# Reading a minibinder's interface with a SARP family regulator

The binder covers a mostly helical surface of a SARP family transcriptional regulator from Nocardia terpenica, where a cluster of arginines lies beside nonpolar and small polar side chains. All structures and binding effects described here are computed predictions, not measurements.

Target sequence: MLAILALESGRVVSYEELTAELWPEGRPADPRNALQANATRIRRLLSAPDMLRAARSGYQLSVAPECVDANRFLALSTSASALVGADPARAVRSLEQALQLWRGDALMGTQDSARCSYEAAYLEEHRLNAWYALECARLALGHDRLAIAELRRLVQAYPNQERLIELCMLALYRMGRQAEALTLYHRSRRELAREMGVEPSPTLERMYTGILAHDPPRPEFDCVFQ

Starting binder sequence: GSEEGLEEIDKAADAFEDVAEKLEREFEEEEGSSTEFAYRLSADLIEFDKLFDEAEEADDEDDLRDIAKRVQDAIEEFKEFYEEFKRRR

Folding the sequences together gives this model.
């Protein structure tokens, strides 16, 4: 019952729908009473029992706004990332909207919510994916200067994210800033060795050698078209 | 210790990188980049990586000081290269 209501957060789930989901083979003699008993048990588990309200047609669970924003962020970022190749301008607008749901290092309140079903690491991984997709879309639009400014900030904050380093190097190269691309690679190599005990991946090495040969590879997203 | 020696080498490499980036921006309006400048920069950066790797495996502070001196000398040689390169324009 709790899982069904959490997936439908903010929407009334009917008695009929709840009964069908909870007892697919054998309906209780009094489904309304069985649902009420379940609702009582759920309220004991909630930090605020009024989060679960009985409506005329069913029950409604109102989770903290941070869980609503997490679902919205995941939906927007996933759909926008799929548009980077086909409609980069729309991808930029949607990814910016998705990322604006974050306040610093936290998607609004998810760090404190016991009712949010998402792990913080899962949301952070999607945040990194969204940032990467946003900058790919900006490069596809020729917005290289803006992309470089954001990518430098991201590489400083996430020095082990090689795909961000690769994309920043490509953007710098496209702007005729080869020295900055070369120095970024070597600085990142030293940081990876010091902090992680690893060498750059073959993909990152290919970007470096490609820039020297004036034929850099394209990123894994098909976002870089001219 | 070796941690302090590695920090000095890293700071010297960062200073060199900042100089190289500044000098490239001074050239950007004519050709965007120079093949000679890019190859010299790449060669020096590769050498700095080798010196960094040597410093990580170094056993004593005298070796680390020798490596740090080699980095400082490379920075001065790059600055001399740049002044000569700029004068030939």
């Amino acid at each position: 019952m709790l899982a069904i209501l959490a997936l439908e957060s903010g929407r009334v789930v009917s008695y009929e729908e709840l009964t069908a989901e909870l007892w697919p083979e054998g309906r209780p003699a009094d489904p309304r009473n069985a649902l009420q008993a379940n609702a009582t048990r759920i309220r004991r588990l909630l930090s605020a029992p009024d989060m679960l309200r009985a409506a005329r047609s069913g029950y409604q669970l109102s989770v903290a706004p941070e869980c609503v924003d997490a679902n919205r962020f995941l939906a927007l970022s996933t759909s926008a990332s799929a548009l980077v190749g086909a409609d980069p301008a729309r991808a930029v607008r949607s990814l910016e909207q998705a990322l604006q749901l974050w306040r610093g290092d936290a998607l609004m309140g998810t760090q404190d919510s016991a009712r949010c079903s998402y792990e913080a690491a899962y949301l952070e991984e999607h945040r990194l994916n969204a940032w990467y997709a946003l900058e790919c879309a900006r490069l596809a639009l020729g917005h290289d200067r803006l992309a470089i400014a954001e990518l430098r900030r991201l590489v400083q904050a996430y020095p082990n994210q090689e795909r961000l380093i690769e994309l920043c190097m490509l953007a710098l190269y496209r702007m005729g800033r080869q020295a900055e691309a070369l120095t970024l690679y070597h600085r990142s190599r030293r940081e990876l060795a010091r902090e992680m005990g690893v060498e750059p991946s073959p993909t990152l090495e290919r970007m470096y050698t490609g820039i020297l040969a004036h034929d850099p590879p394209r990123p894994e997203f098909d976002c870089v078209f001219q | 210790g070796s941690e302090e020696g590695l920090e000095e080498i890293d700071k010297a490499a960062d200073a060199f990188e900042d100089v190289a980036e500044k000098l490239e921006r001074e050239f950007e309006e004519e050709e965007g980049s120079s093949t000679e400048f890019a190859y010299r920069l790449s060669a020096d950066l590769i050498e700095f990586d080798k010196l960094f790797d040597e410093a990580e495996e170094a056993d004593d502070e005298d070796d680390l000081r020798d490596i740090a001196k080699r980095v400082q000398d490379a920075i001065e040689e790059f600055k001399e290269f740049y002044e000569e390169f700029k004068r030939r324009r």

The 89-residue binder meets the target through its first two helices. All mutations are in the binder, and every residue numbered above 89 belongs to the target. Each variant is made from the parent, the best design so far, and compared with it.

## The faces of the two helices

What happens with Asp10 to Trp and Glu17 to Asp in helix 1, plus Ala38 to Gln in helix 2?

Prediction: The combination is predicted to destabilize the complex severely. In the parent, Asp10 forms salt bridges with target Arg190 and Arg194, Glu17 pairs with Arg187 and Arg190, and Ala38 grazes Gln178 and Leu182. The variant cannot be placed reliably. Removing one acid and shortening another may disrupt the charge pairing, but no mutation can be singled out.

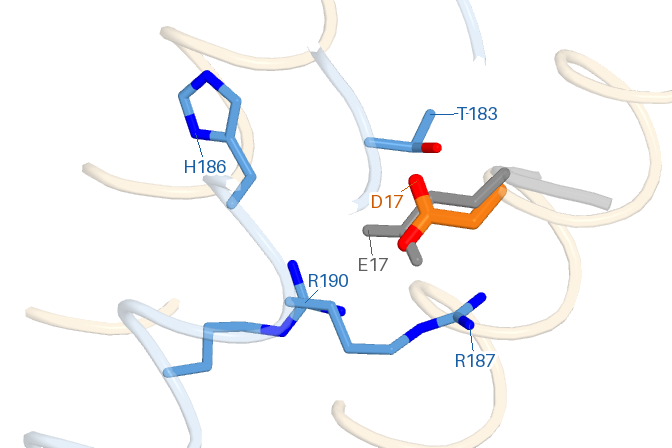
Glu17 to Asp, overlaid on the parent's pose near Thr183, His186, Arg187 and Arg190, with the old side chain gray, the new one orange and target residues blue. These views use one predicted model apiece and draw its polar contacts as dashes; the description keeps to bonds found in a majority of the models.

How does Ser42 to Val, in helix 2, fare?

Prediction: It is predicted to impair binding greatly. Ser42 hydrogen-bonds to target Tyr208 and rests against Leu212. Valine has no hydroxyl to make that bond, which may be why no dependable binding pose emerges.

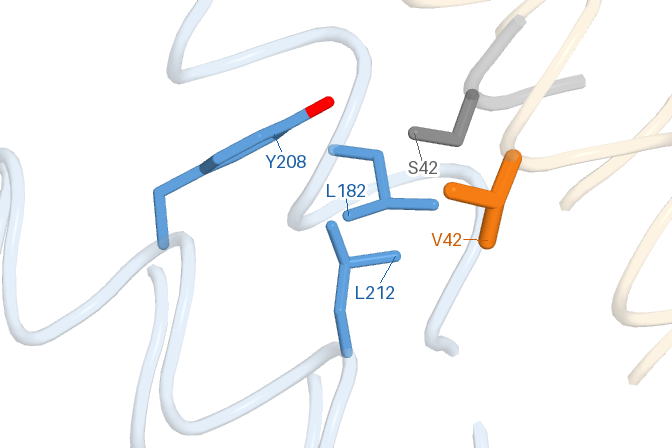
Ser42 to Val, overlaid on the parent's pose near Leu182, Tyr208 and Leu212.

What does Glu21 to Ile do in helix 1?

Prediction: This mutation is predicted to stabilize the complex, and the variant becomes the parent. Glu21 hydrogen-bonds to target Thr183 but sits close to the like charge of Glu180. Isoleucine instead packs against Ala179 and Glu180. Relief of repulsion and a nonpolar contact probably outweigh the loss of both the hydrogen bond and the binder's Asp10 bridge to Arg190.

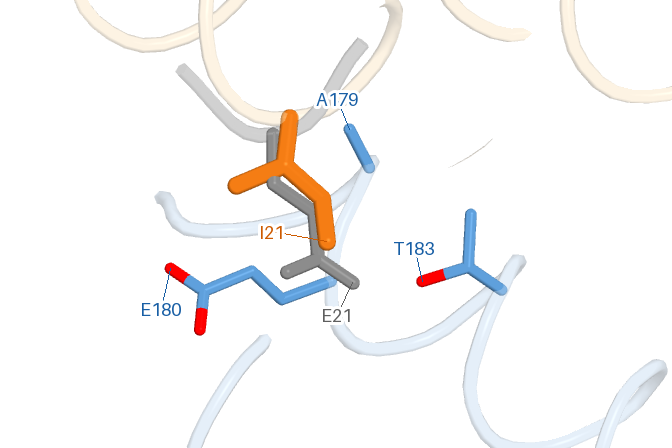
Glu21 to Ile beside Ala179, Glu180 and Thr183.

What follows from Glu28 to Gln in helix 1, Ser34 to Gln in the adjoining loop and Asp53 to Trp in helix 2?

Prediction: The variant is far inferior by the score. Glu28 and Ser34 only brush target Gly176 and Gln178, respectively, whereas Asp53 forms a salt bridge with Arg189. Tryptophan cannot keep that bridge, making it a plausible suspect, but the variant's placement is uncertain and three residues change at once.

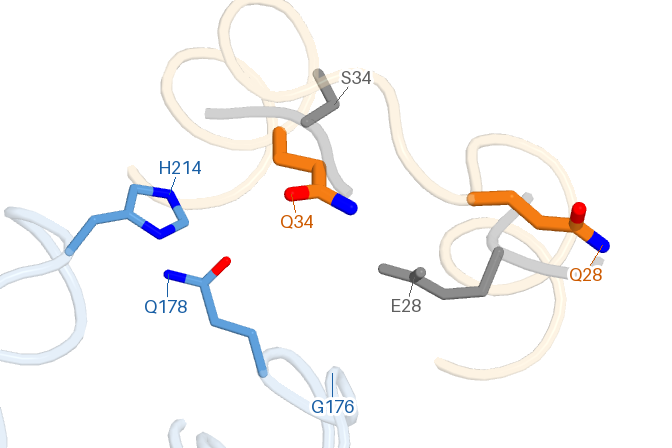
Glu28 to Gln and Ser34 to Gln near Gly176, Gln178 and His214.

What is the effect of Glu24 to Phe in helix 1, with Leu41 to Tyr and Leu45 to Tyr in helix 2?

Prediction: Together they are predicted to be highly deleterious. Glu24 hydrogen-bonds to the target backbone at Gln178 and Ala179. Leu41 lies against Ala179 and Leu182, and Leu45 against Leu182, Thr183 and His186. Three aromatic rings may crowd this patch, though without a trustworthy pose their separate effects are unknown.

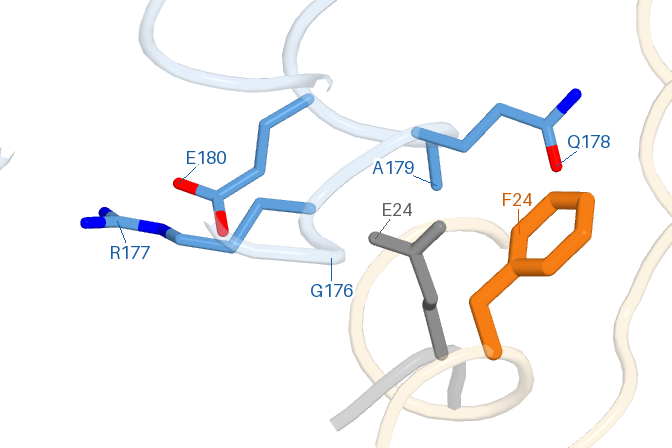
Glu24 to Phe beside the target stretch from Gly176 to Glu180.

## Opposite Tyr208 and Leu212

Where does Ser42 to Ile leave the design?

Prediction: A large destabilization of the complex is predicted. Isoleucine might seem a good neighbor for target Leu212, but it adds branched bulk and cannot replace serine's hydrogen bond to Tyr208. The variant finds no convincing position.

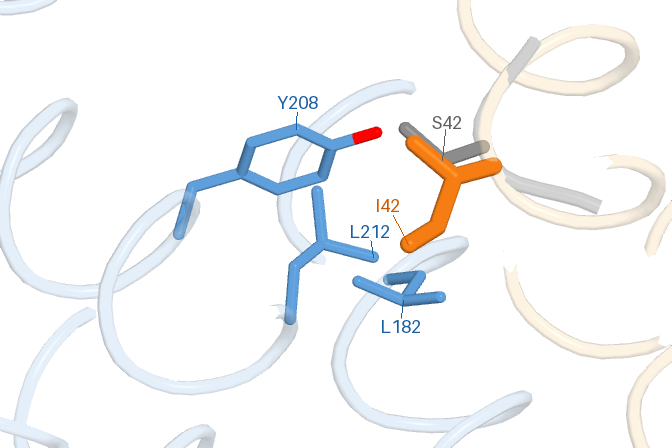
Ser42 to Ile, overlaid on the parent's pose near Leu182, Tyr208 and Leu212.

And Ser42 to Leu?

Prediction: This too is predicted to impair binding severely, leaving the pose unresolved. Leucine branches farther from the backbone than valine or isoleucine, yet shares their outcome. The site apparently needs serine's bond to target Tyr208, its small size, or both.

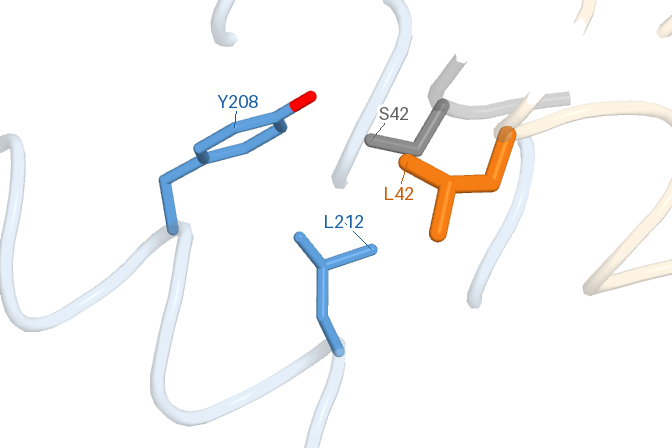
Ser42 to Leu beside Tyr208 and Leu212.

## The charged side chains

How does Glu17 to Val, in helix 1, compare with the parent?

Prediction: By the score it is much inferior. Glu17 lies along target Thr183 and Arg187 and forms salt bridges with Arg187 and Arg190. Valine keeps only the Thr183 contact, suggesting that the carboxylate supplies much of this position's value.

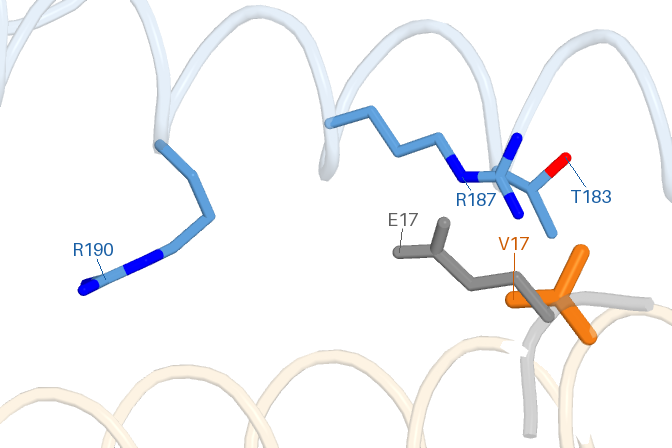
Glu17 to Val near Thr183, Arg187 and Arg190.

What about Asp53 to Gln, in helix 2?

Prediction: The mutation is predicted to be strongly deleterious, and no reliable pose remains. Glutamine is polar but uncharged, so it cannot reproduce the salt bridge to target Arg189. As a lone change, it gives more direct evidence that the acid matters here.

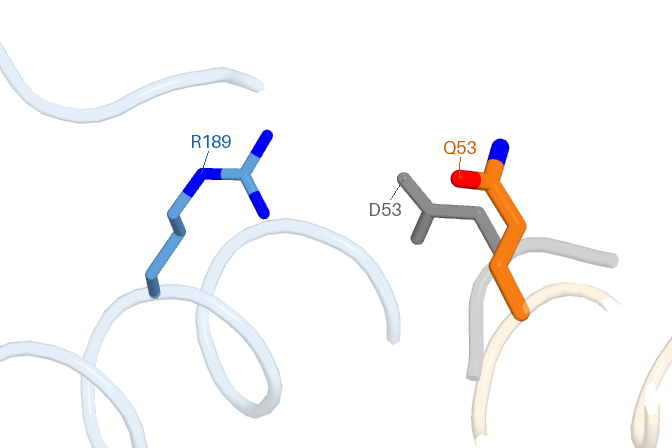
Asp53 to Gln beside Arg189.

What does Arg25 to Asp do in helix 1?

Prediction: It is predicted to be about neutral, so the parent stays. Arg25 pairs with target Glu180 but sits near the like-charged Arg177. Aspartate loses both interactions and faces repulsion from Glu180, while the binder's Asp10 regains its bridge to Arg190. With target charges of both signs nearby, neither binder charge seems ideal.

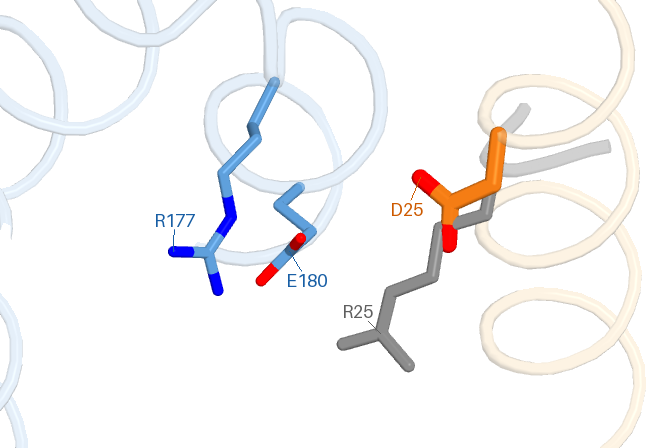
Arg25 to Asp near Arg177 and Glu180.

## Around Ala179

How does Leu41 to Met, in helix 2, affect the complex?

Prediction: It is predicted to destabilize the complex sharply. Leu41 packs against target Ala179 and Leu182. Methionine is also nonpolar, but its longer, flexible chain may fit poorly. With no dependable pose, the contacts cannot explain so large an effect.

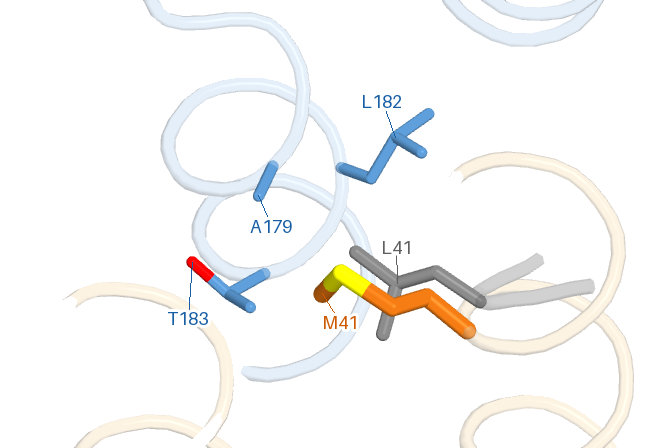
Leu41 to Met near Ala179, Leu182 and Thr183.

What comes of Glu24 to Asp, in helix 1?

Prediction: Little change in binding is predicted, and the mutation is not kept. Glu24 packs against target Gln178 and Ala179 and hydrogen-bonds to the backbone of both. The shorter aspartate retains both kinds of contact with Ala179 alone, which appears sufficient.

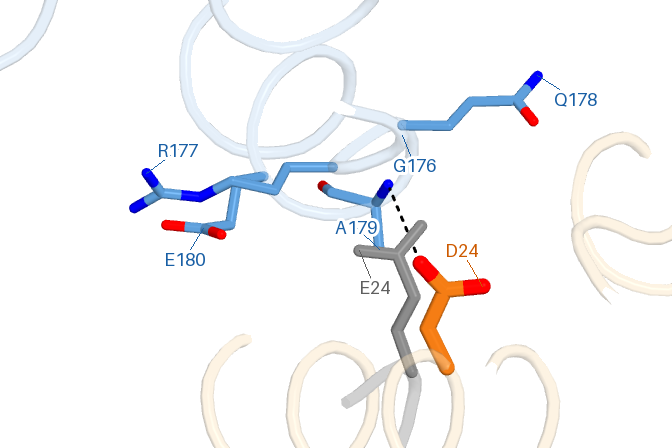
Glu24 to Asp beside the target stretch from Gly176 to Glu180.

## Along the arginine-rich helix

What is the result of Glu56 to Met, in helix 2?

Prediction: The mutation is predicted to improve binding and joins Ile21 in the parent. Glu56 scarcely reaches target Arg194, whereas methionine packs against Ala193, and the binder's Asp10 recovers its bridge to Arg190. A long nonpolar chain seems to suit alanine's methyl group better than an unpaired acid does.

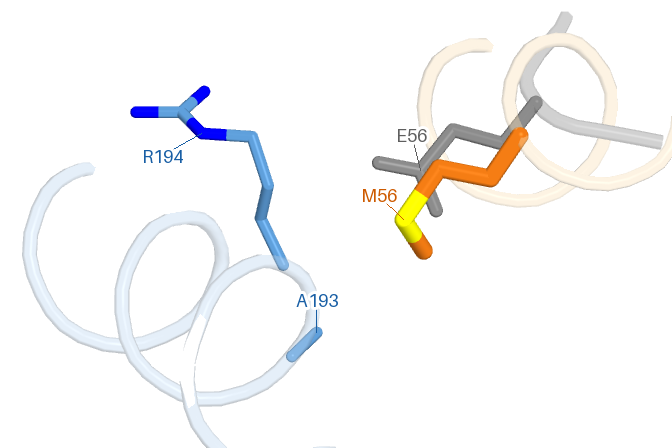
Glu56 to Met near Ala193 and Arg194.

How does Glu17 to Ile fare?

Prediction: It is inferior by the score. Like valine, isoleucine touches target Thr183 but gives up the salt bridges to Arg187 and Arg190. Both results suggest that packing alone cannot replace the charge here.

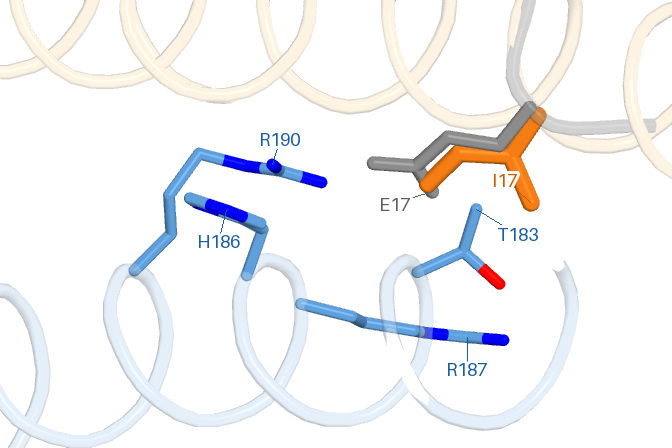
Glu17 to Ile near Thr183, His186, Arg187 and Arg190.

What happens with Met56 to Asp?

Prediction: The change is predicted to be deleterious. Methionine's packing against target Ala193 disappears, and aspartate makes no lasting target contact, perhaps being too short to reach Arg194. A new hydrogen bond from binder Tyr39 to the backbone of target Leu212 evidently does not compensate.

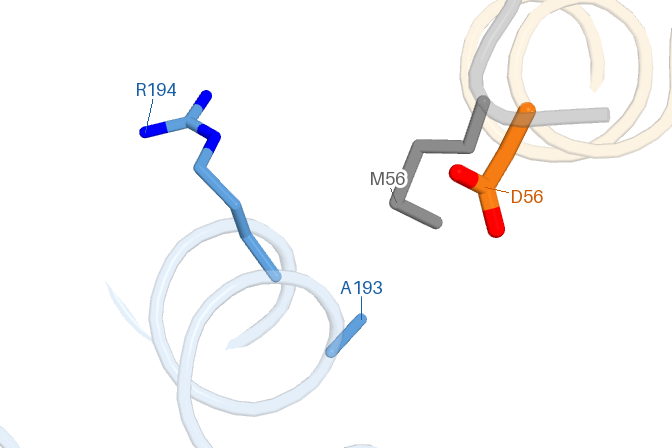
Met56 to Asp near Ala193 and Arg194.

## The edges of the interface

What do Arg25 to Leu, Asp53 to Leu and Met56 to His do together?

Prediction: They are predicted to impair binding drastically. The parent's residues engage target Glu180, Arg189 and Ala193, respectively, while the variant has no credible placement. Losing the Arg189 bridge would fit the other results at position 53, but the contributions cannot be separated.

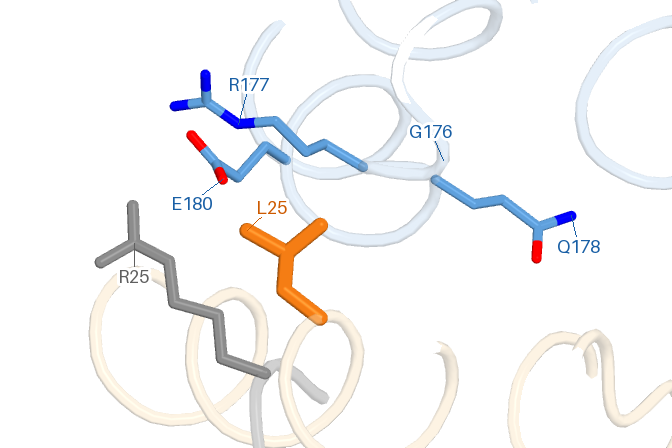
Arg25 to Leu, overlaid on the parent's pose near Gly176, Arg177, Gln178 and Glu180.

What is the effect of Leu6 to Glu in helix 1, Leu41 to Val in helix 2 and Glu80 to Asp in helix 3?

Prediction: The set is predicted to be roughly neutral and is not carried forward. Position 6 grazes target Arg194 either way, and position 80 has no stable target contact. Val41 only skims Ala179, and Met56 leaves Ala193. New contacts may offset these losses: binder Glu28 and Ala38 pack against target Gly176 and Gln178, and Thr35 hydrogen-bonds to His214.

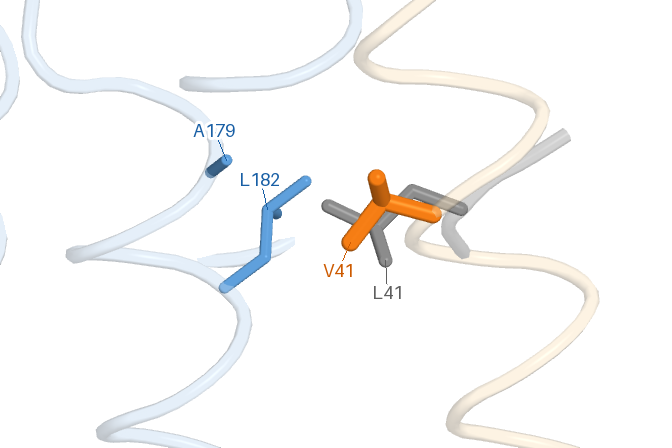
Leu41 to Val near Ala179 and Leu182.

What follows from Leu6 to Glu and Val19 to Leu in helix 1, with Ala55 to Ser in helix 2?

Prediction: The combination is predicted to be beneficial, and this variant becomes the parent. Glu6, like leucine, only brushes target Arg194, and positions 19 and 55 make no persistent target contact before or after. Binder Ile21 regains packing against Ala179, hinting at a small shift in fit, but the contacts do not show which mutation helps.

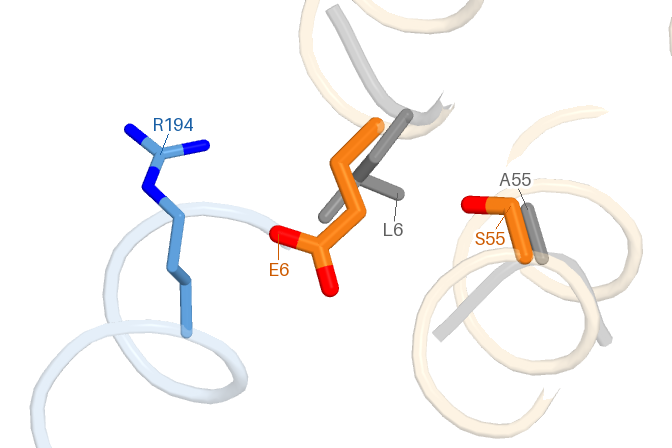
Leu6 to Glu and Ala55 to Ser, shown with Arg194.

## What this surface favors

The best design carries Leu6 to Glu, Val19 to Leu, Glu21 to Ile, Ala55 to Ser and Glu56 to Met. It is far superior to the start by the score, and its interface is modelled with confidence.

Final binder sequence: GSEEGEEEIDKAADAFEDLAIKLEREFEEEEGSSTEFAYRLSADLIEFDKLFDESMEADDEDDLRDIAKRVQDAIEEFKEFYEEFKRRR

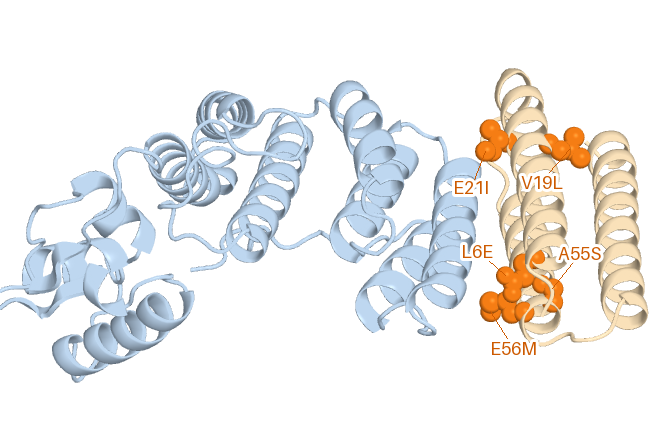
The whole final complex, with the target pale blue, the binder pale orange and side chains that differ from the start as orange spheres.

The predictions favor acids facing the target's arginines. Binder Asp10, Asp14, Glu17, Asp18 and Asp49 pair with the Arg187, Arg190 and Arg194 cluster, and Asp53 with Arg189. Single mutations support keeping the charge at positions 17 and 53.

Near target Ala179, they favor aliphatic packing from Ile21 and Leu41, with Leu45 covering Leu182, Thr183 and His186. Position 24 accepts either acid for bonding to the target backbone, and position 42 favors a small serine that bonds to Tyr208. Methionine is preferred to either acid at position 56, although its Ala193 contact does not persist in the final design.

The changes to avoid, by these predictions, are larger nonpolar residues at 42, methionine at 41, uncharged replacements at 17 or 53, and a glutamate at 21 beside target Glu180.